# Side-chain swaps in a minibinder against a Zn-ribbon OB-fold protein

The target was a Zn-ribbon domain-containing OB-fold protein, and the binder was a 69-residue minibinder.

Target sequence: MTAEFLHILHTMTLTWRYGTSWYFAEFMRALRDERRILGLRCPVCGWVYLPPRPVCGNCYAEMHDWVPVQDTGTVRAFTVVHIPIVDPATGVPRRTPYGMALIQLDGADTTLNHYLAENDPDRLHLGMRVRAVWREERTGTLADIVHFVDVRRDA

Starting binder: GLTVKEHIERALDFMNENFGYDFDADEVIDEGKEKYGLSEEEILLDAIFVIQLLAQFTGIDATFEFEDS

Computed backbone of the complex, before any changes:
């Protein structure tokens, strides 16, 4: 196992089980109607969870404090995926390979798993700065973001 | 514990059952190794990334642990 693989796997296990199974009307409305991303802040430790979850993983406190999170962030882990899927947002097969990352959005203490526009492993790096590209028609899920793009052209 | 291949099988079964795919684990592994030069660990990482993304997009509560801590 390479050091890069172990780092990615460790990052995945730290962010696994964050909540997308919960219906949050405020979160969904902000995404759909305003192209705004909201996280939930723990009243005890102050961690901001994005994706939001109802209970803090550190403190087990219920979280009710919605705070803004930016649509820019930093890549903390990435991979180039070779498994062909039908994109659930569009119903269209996604051409392999495609880039994916764990992205810490500015203002969040957790990471978001999402597509990258870039699929060339030589152009992907840890610490890479990215910005969301928003879908025109939105439903109130994180699929309202098409993918993230590199904000730096010659980084 | 499970082997890396057994984790891949579980991940692909999860995708088939919850998202309507029809992956065969031996075919996915053979293609990843032969066509892309991937190790089984890299194939597993791809599958875990996809599961997490699909769960986020559909709201399905997914739990798939490779390392417990």
């Amino acid at each position: 196992m390479t050091a890069e693989f172990l780092h990615i796997l460790h990052t995945m296990t730290l962010t696994w089980r964050y909540g997308t199974s919960w219906y949050f009307a405020e979160f969904m409305r902000a995404l759909r109607d305003e192209r705004r991303i909201l996280g939930l802040r723990c009243p005890v430790c102050g961690w901001v969870y994005l994706p939001p979850r109802p209970v803090c993983g550190n403190c087990y406190a219920e979280m009710h404090d919605w705070v803004p999170v930016q649509d820019t962030g930093t890549v903390r882990a990435f991979t180039v995926v070779h498994i062909p899927i039908v994109d659930p947002a569009t119903g269209v097969p996604r051409r392999t390979p495609y880039g994916m990352a764990l992205i810490q959005l500015d203002g969040a203490d957790t990471t978001l798993n999402h597509y990258l526009a870039e699929n060339d492993p030589d152009r992907l790096h840890l610490g890479m700065r990215v910005r969301a590209v928003w879908r025109e028609e939105r439903t109130g899920t994180l699929a309202d973001i098409v993918h993230f793009v590199d904000v730096r052209r010659d980084a | 514990g499970l082997t890396v291949k057994e984790h891949i099988e579980r991940a692909l079964d999860f995708m088939n059952e919850n998202f309507g795919y029809d992956f065969d684990a031996d075919e996915v592994i053979d293609e990843g190794k032969e066509k892309y030069g991937l190790s089984e660990e890299e194939i597993l990482l791809d599958a875990i990334f996809v599961i997490q993304l699909l769960a986020q997009f559909t709201g399905i509560d997914a739990t798939f642990e490779f390392e417990d801590s």

The site combined the target's N-terminal stretch, the strands around Thr79, Met100 and Asn113, and a loop running from His82 to Pro88. The binder faced it mainly with its third helix and nearby loops. All structures were computed, and every effect came from comparing modelled interfaces rather than from measurement. Each variant was built on the running best, the top design up to that point.

## 1. Ile43Gln

Predicted affinity diminished with Ile43Gln relative to the starting design, which remained the running best. In the binder's third helix, Ile43 had only grazed target Ile83, and glutamine made no lasting contact. Binder Gln52 also left target Trp16, though new contacts formed elsewhere. Losing a hydrophobic side chain at the interface's edge may have mattered, but so light a contact explained little.

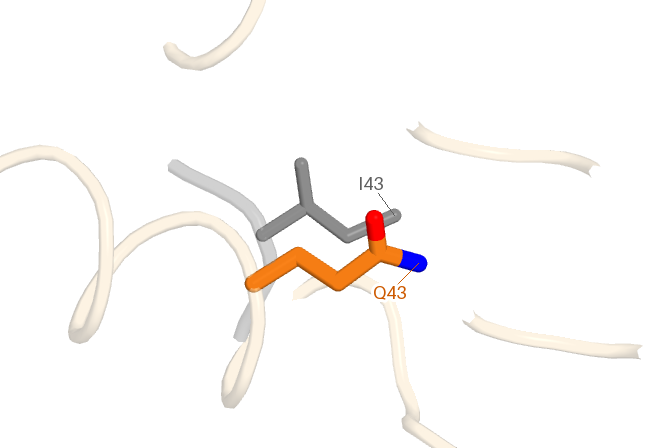
Ile43Gln, with the old side chain gray and the new one orange; target residues, blue in these close-ups, are too distant to appear here. Throughout, dashed lines are the polar contacts of just the one model drawn; the text counts only contacts that most of the models share.

## 2. Asp46Glu

Asp46Glu improved the predicted affinity. Also in the third helix, Asp46 had hydrogen-bonded to target Thr79 and the His82 backbone while resting against Val81 and Ile83. Glutamate gave up the Thr79 bond, kept the rest, and both touched and hydrogen-bonded to the His82 side chain. Its extra methylene probably put the carboxylate within better reach of the histidine. Glu46 was carried forward.

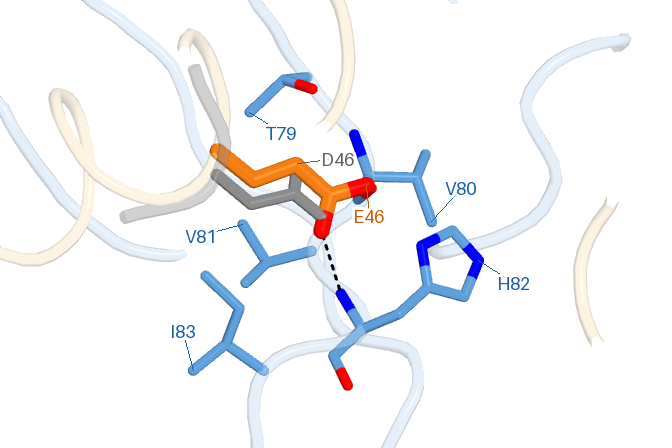
Asp46Glu beside target Thr79, Val80, Val81, His82 and Ile83.

## 3. Val50Leu

Adding Val50Leu was expected to make binding tighter. One helical turn further along, valine had only skimmed target Val81, Ile85, Tyr98 and Met100. Leucine settled against Val81, Ile83, Ile85 and Tyr98, and binder Val28 also met target Ile83. The longer side chain seemed to fill a hydrophobic hollow that valine had left partly empty. Leu50 joined the running best.

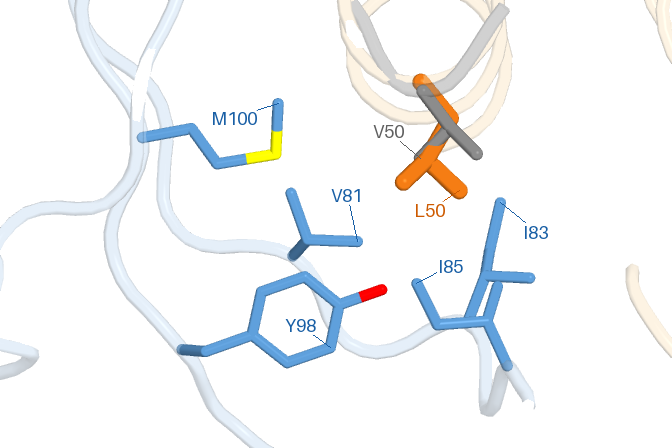
Val50Leu among target Val81, Ile83, Ile85, Tyr98 and Met100.

## 4. Tyr21Gln + Gly32Asn

With Tyr21Gln + Gly32Asn, the binder was predicted to hold the target about as before. Glutamine at loop position 21 preserved tyrosine's contact with target Ile85 and its hydrogen bond to the Val86 backbone, and added contact with Val86. Asn32, in the second helix, brushed target His82 and Ile83, where glycine had made no regular contact. The binder moved somewhat on the target, and neither swap was kept.

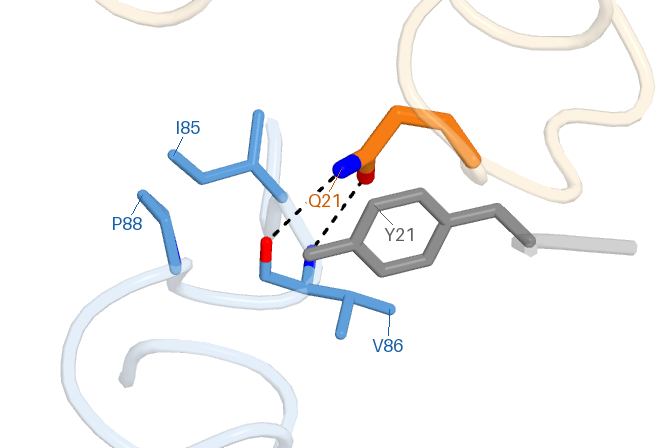
Tyr21Gln near target Ile85, Val86 and Pro88.

## 5. Phe49Leu

When Phe49Leu was introduced, modelled binding weakened. From the middle of the third helix, the phenylalanine ring had lain against target Ala77, Phe78, Thr79, Met100, Ala101 and Leu102. Leucine retained only the backbone hydrogen bond to target Asn113. Being hydrophobic was apparently not enough, as this strand surface seemed to need the ring's reach and breadth. Phe49 stayed.

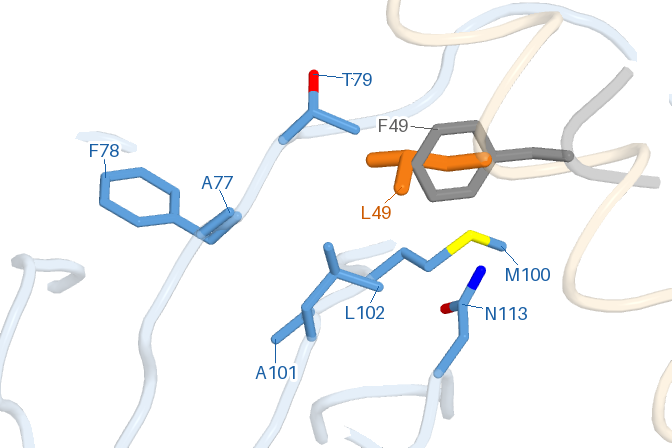
Phe49Leu with target Ala77, Phe78, Thr79, Met100, Ala101, Leu102 and Asn113.

## 6. Tyr21Gln

The predicted affinity of Tyr21Gln alone came out about even with the running best. Glutamine again touched target Ile85 and Val86 and bonded to the Val86 backbone. Binder Phe23 gained contact with target Ile85, while binder Gln52 lost its hydrogen bond to target Asn113. The aromatic ring appeared dispensable, but replacing it brought no advantage, so Tyr21 remained.

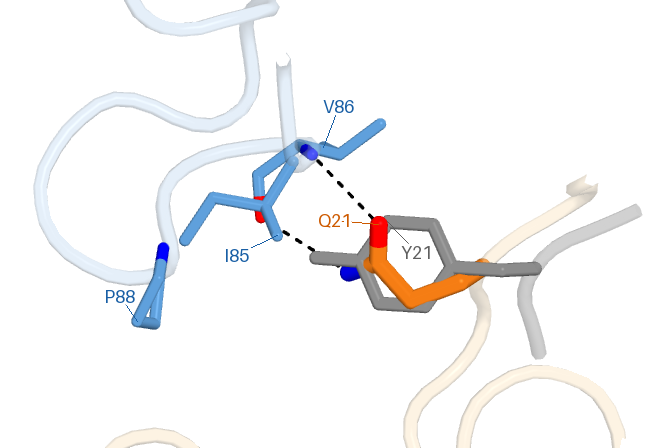
Tyr21Gln alongside target Ile85, Val86 and Pro88.

## 7. Leu45Met

Leu45Met retained roughly the running best's computed affinity. Leucine, in the third helix, had leaned on target Phe5. Methionine reached Ile8 as well, and binder Ile48 picked up target Leu9. Either nonpolar side chain seemed to suit this greasy N-terminal helix, and more contact did not translate into a gain. The swap was not kept.

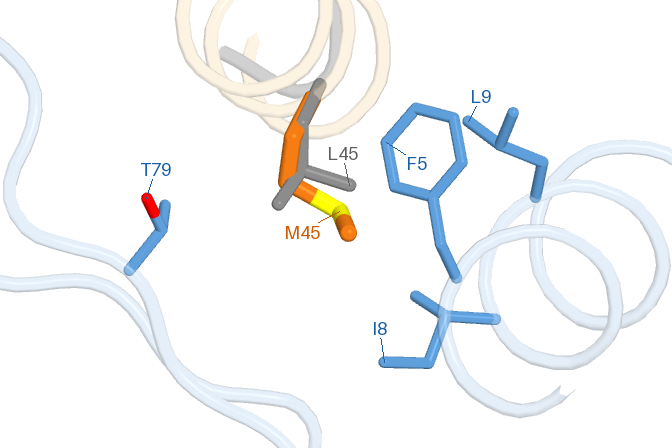
Leu45Met near target Phe5, Ile8, Leu9 and Thr79.

## 8. Tyr21Gln + Phe64Ile

Tyr21Gln + Phe64Ile left the predicted affinity about where it was. Gln21 made the same contacts as before. In the binder's C-terminal loop, Phe64 had lightly touched target Leu14 and Trp16, whereas isoleucine sat firmly against Trp16. Binder Asp61 gained a main-chain hydrogen bond with target Gly19, but binder Gln52 lost target Trp16. These exchanges may have balanced out, and the running best was unchanged.

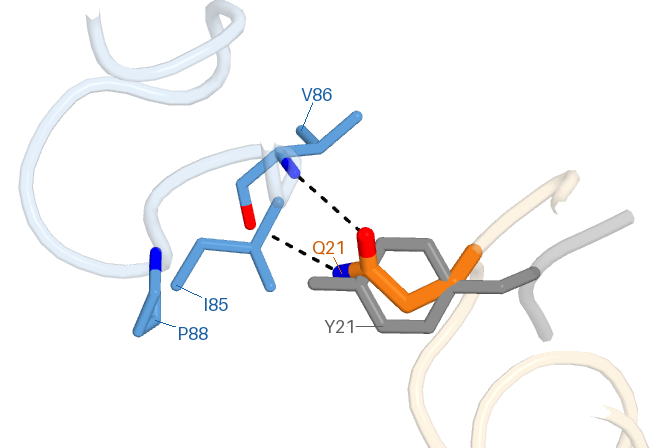
Tyr21Gln with target Ile85, Val86 and Pro88 nearby.

## 9. Leu53Tyr + Ala62Val

Adding Leu53Tyr + Ala62Val was predicted to tighten binding. Leu53, in the third helix, had contacted target Met100, Asn113, His114 and Tyr115. Tyrosine kept these, reached Leu142, and hydrogen-bonded to Asp87, as a large ring with a polar tip can. Loop position 62 merely traded a faint contact with target Trp16 for faint ones with Leu14 and Thr15.

The binder also repositioned, bringing its Phe57 against target Phe24 and Phe27 and drawing its Ile51 and Gln52 away from target Trp16. Tyrosine looked the likelier contributor, but the swaps were not tested separately. Both were carried forward.

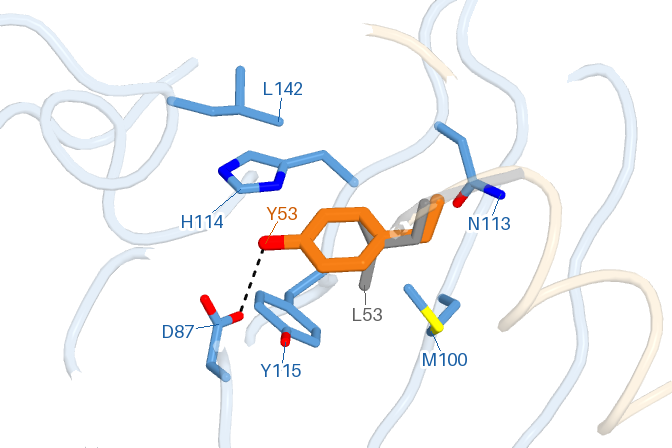
Leu53Tyr among target Asp87, Met100, Asn113, His114, Tyr115 and Leu142.

## 10. Glu46Gln + Tyr53Leu

With Glu46Gln + Tyr53Leu, the binder was expected to bind far less avidly. Neutral Gln46 bonded to the backbone of target Val80 and His82 but lost glutamate's bond to the His82 side chain. Leu53 gave up target Asp87 and Leu142. The binder sat differently, and its Phe57 left target Phe24. Polar links at both positions disappeared together, so neither swap alone could be blamed. Both were dropped.

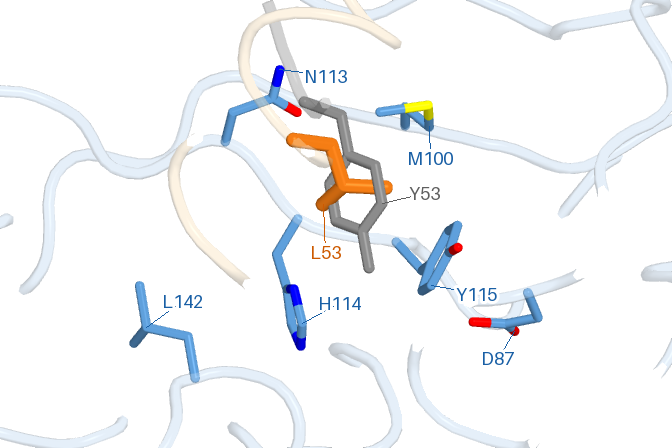
Tyr53Leu with target Asp87, Met100, Asn113, His114, Tyr115 and Leu142.

## 11. Tyr36Leu

Introducing Tyr36Leu weakened modelled binding. Both side chains, projecting from the second helix, touched target His82, so local contacts did not explain the drop. Further away, binder Tyr53 lost its packing with target Asp87 and Leu142, and binder Phe57 exchanged target Phe24 for Pro88 and Ala89. A ring against the histidine may have helped seat the whole binder. Tyr36 was retained.

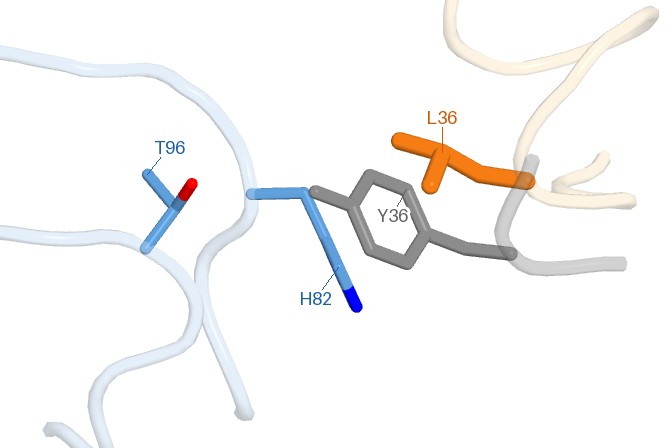
Tyr36Leu near target His82 and Thr96.

## 12. Gly32Asn

Set against the running best, Gly32Asn came out about level in predicted affinity. Glycine had no regular partner on the target, and asparagine just brushed His82 and Ile83. This second-helix position seemed to have room for a small polar side chain but little for it to grip. Gly32 stayed.

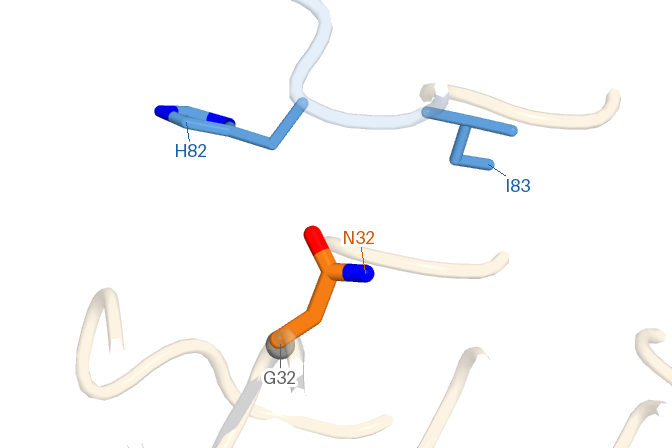
Gly32Asn beside target His82 and Ile83.

## 13. Glu41Met

Computed affinity diminished with Glu41Met. Near the start of the third helix, glutamate had rested against target Leu6, while methionine found no stable partner. Binder Tyr53 again lost packing with target Asp87 and Leu142, and binder Phe57 left target Phe24. An acidic residue can stabilize a helix's N-terminal end, which might explain these distant effects. Glu41 was kept.

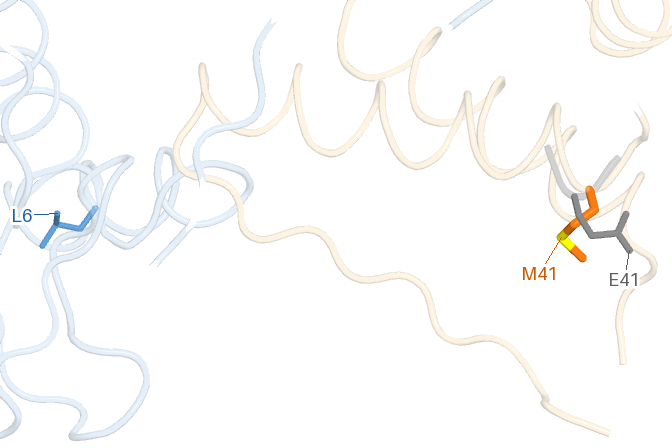
Glu41Met near target Leu6.

## 14. Arg10Lys

Under Arg10Lys, predicted affinity was essentially maintained. Arginine, in the binder's first helix, had made only glancing contact with target Met12, and lysine made none consistently. The swap preserved the positive charge at a peripheral position, which probably explained the indifference. It was not adopted.

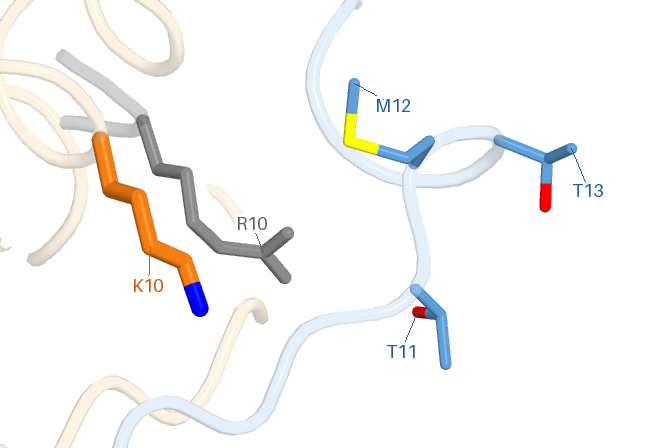
Arg10Lys near target Thr11, Met12 and Thr13.

## 15. Phe49Gln

Adding Phe49Gln was expected to make binding much weaker. Glutamine kept the backbone bond to target Asn113 and added side-chain hydrogen bonds to Thr79 and Asn113, but abandoned the ring's broad contact with the strands. Binder Tyr53 also lost its bond to target Asp87. As with leucine, the missing ring was the likely cause, and new polar bonds did not compensate on this largely nonpolar surface. Phe49 remained.

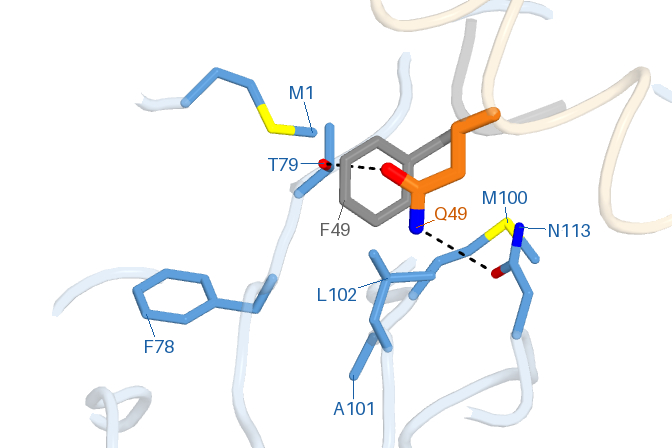
Phe49Gln among target Phe78, Thr79, Met100, Ala101, Leu102 and Asn113.

## 16. Tyr21Gln

With Tyr21Gln on the updated running best, the binder was predicted to bind much as before. Glutamine once more held target Ile85 and the Val86 backbone. Binder Tyr53 gained target Ile85 but lost Leu142 and its hydrogen bond to Asp87, which suggested that this bond was not indispensable. The swap was set aside.

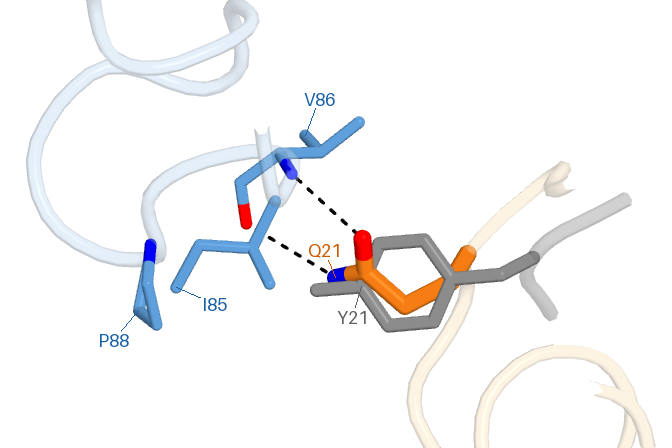
Tyr21Gln next to target Ile85, Val86 and Pro88.

## 17. Glu67Tyr

When Glu67Tyr was introduced, modelled binding was essentially unchanged. Glutamate in the binder's tail had touched target His10, whereas tyrosine had no persistent contact, and binder Phe64 gained target Ile8. A residue so near the chain's end was probably too mobile to contribute much. The running best stood.

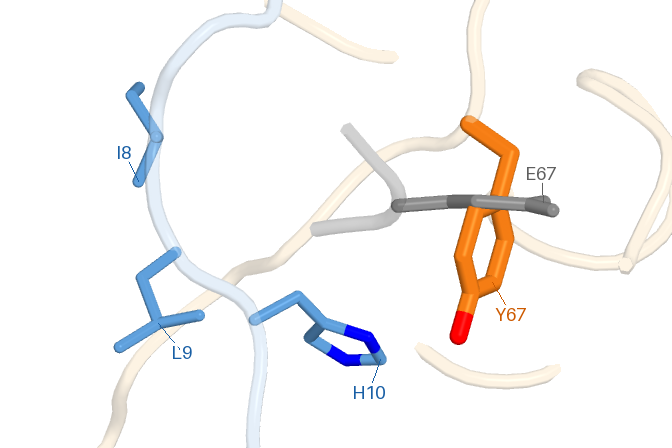
Glu67Tyr near target Ile8, Leu9 and His10.

## 18. Phe23Glu + Gln52Lys

The predicted affinity of Phe23Glu + Gln52Lys came out far behind the running best. Loop residue Phe23 had covered target Ile83, while glutamate only grazed Pro84. In the third helix, lysine lay against target Leu102 and Asn113 without glutamine's hydrogen bond to Asn113. Binder Tyr53 also lost target Asp87, and binder Phe57 lost target Phe24. Both swaps put charge near hydrophobic surface, a plausible cost, though their shares could not be separated. Neither was kept.

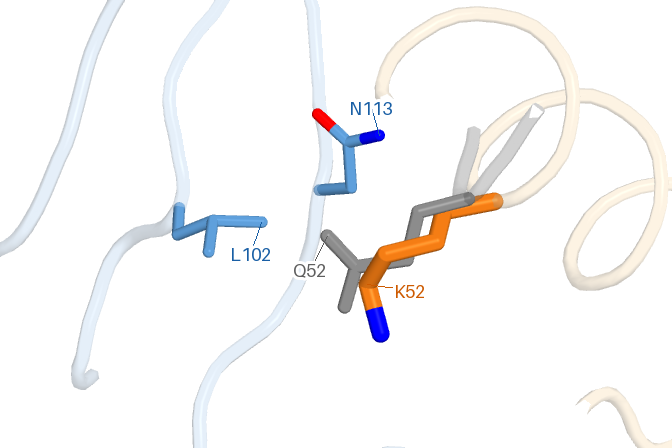
Gln52Lys beside target Leu102 and Asn113.

## What this target wants

The overall best was variant 9, carrying Asp46Glu + Val50Leu + Leu53Tyr + Ala62Val. Its interface was modelled with confidence, and its predicted binding was far better than the starting design's.

Final binder: GLTVKEHIERALDFMNENFGYDFDADEVIDEGKEKYGLSEEEILLEAIFLIQYLAQFTGIDVTFEFEDS

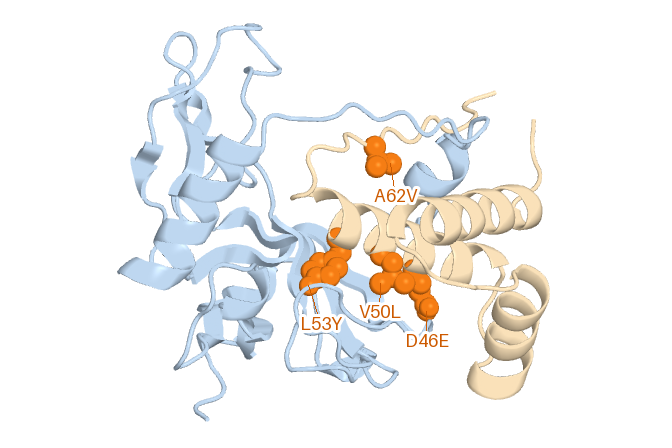
The final complex, with the target pale blue, the binder pale orange and side chains that differ from the start as orange spheres.

The predictions favored an interface carried by the binder's third helix. Position 49 needed a broad aromatic ring against the target's strands, and position 50 did better with leucine than valine in the hollow by target Val81, Ile85 and Tyr98. Position 46 preferred glutamate to aspartate, apparently to reach target His82. Tyrosine at 53, spanning target Asp87 to Leu142, was favored together with Val62.

Around this core, the models favored keeping binder Tyr36 and Glu41 and, less directly, Phe57, whose contact with target Phe24 vanished in several variants predicted to be weaker. Binder positions 10, 21, 32, 45, 64 and 67 tolerated the swaps tried without benefit.

The predictions argued against shrinking Phe49 or making it polar, replacing Ile43 with glutamine, charging positions 23 and 52 together, and removing both Glu46 and Tyr53. Overall, they favored nonpolar side chains large enough to fill the target's hydrophobic patches, with hydrogen bonds that supplemented that packing instead of replacing it.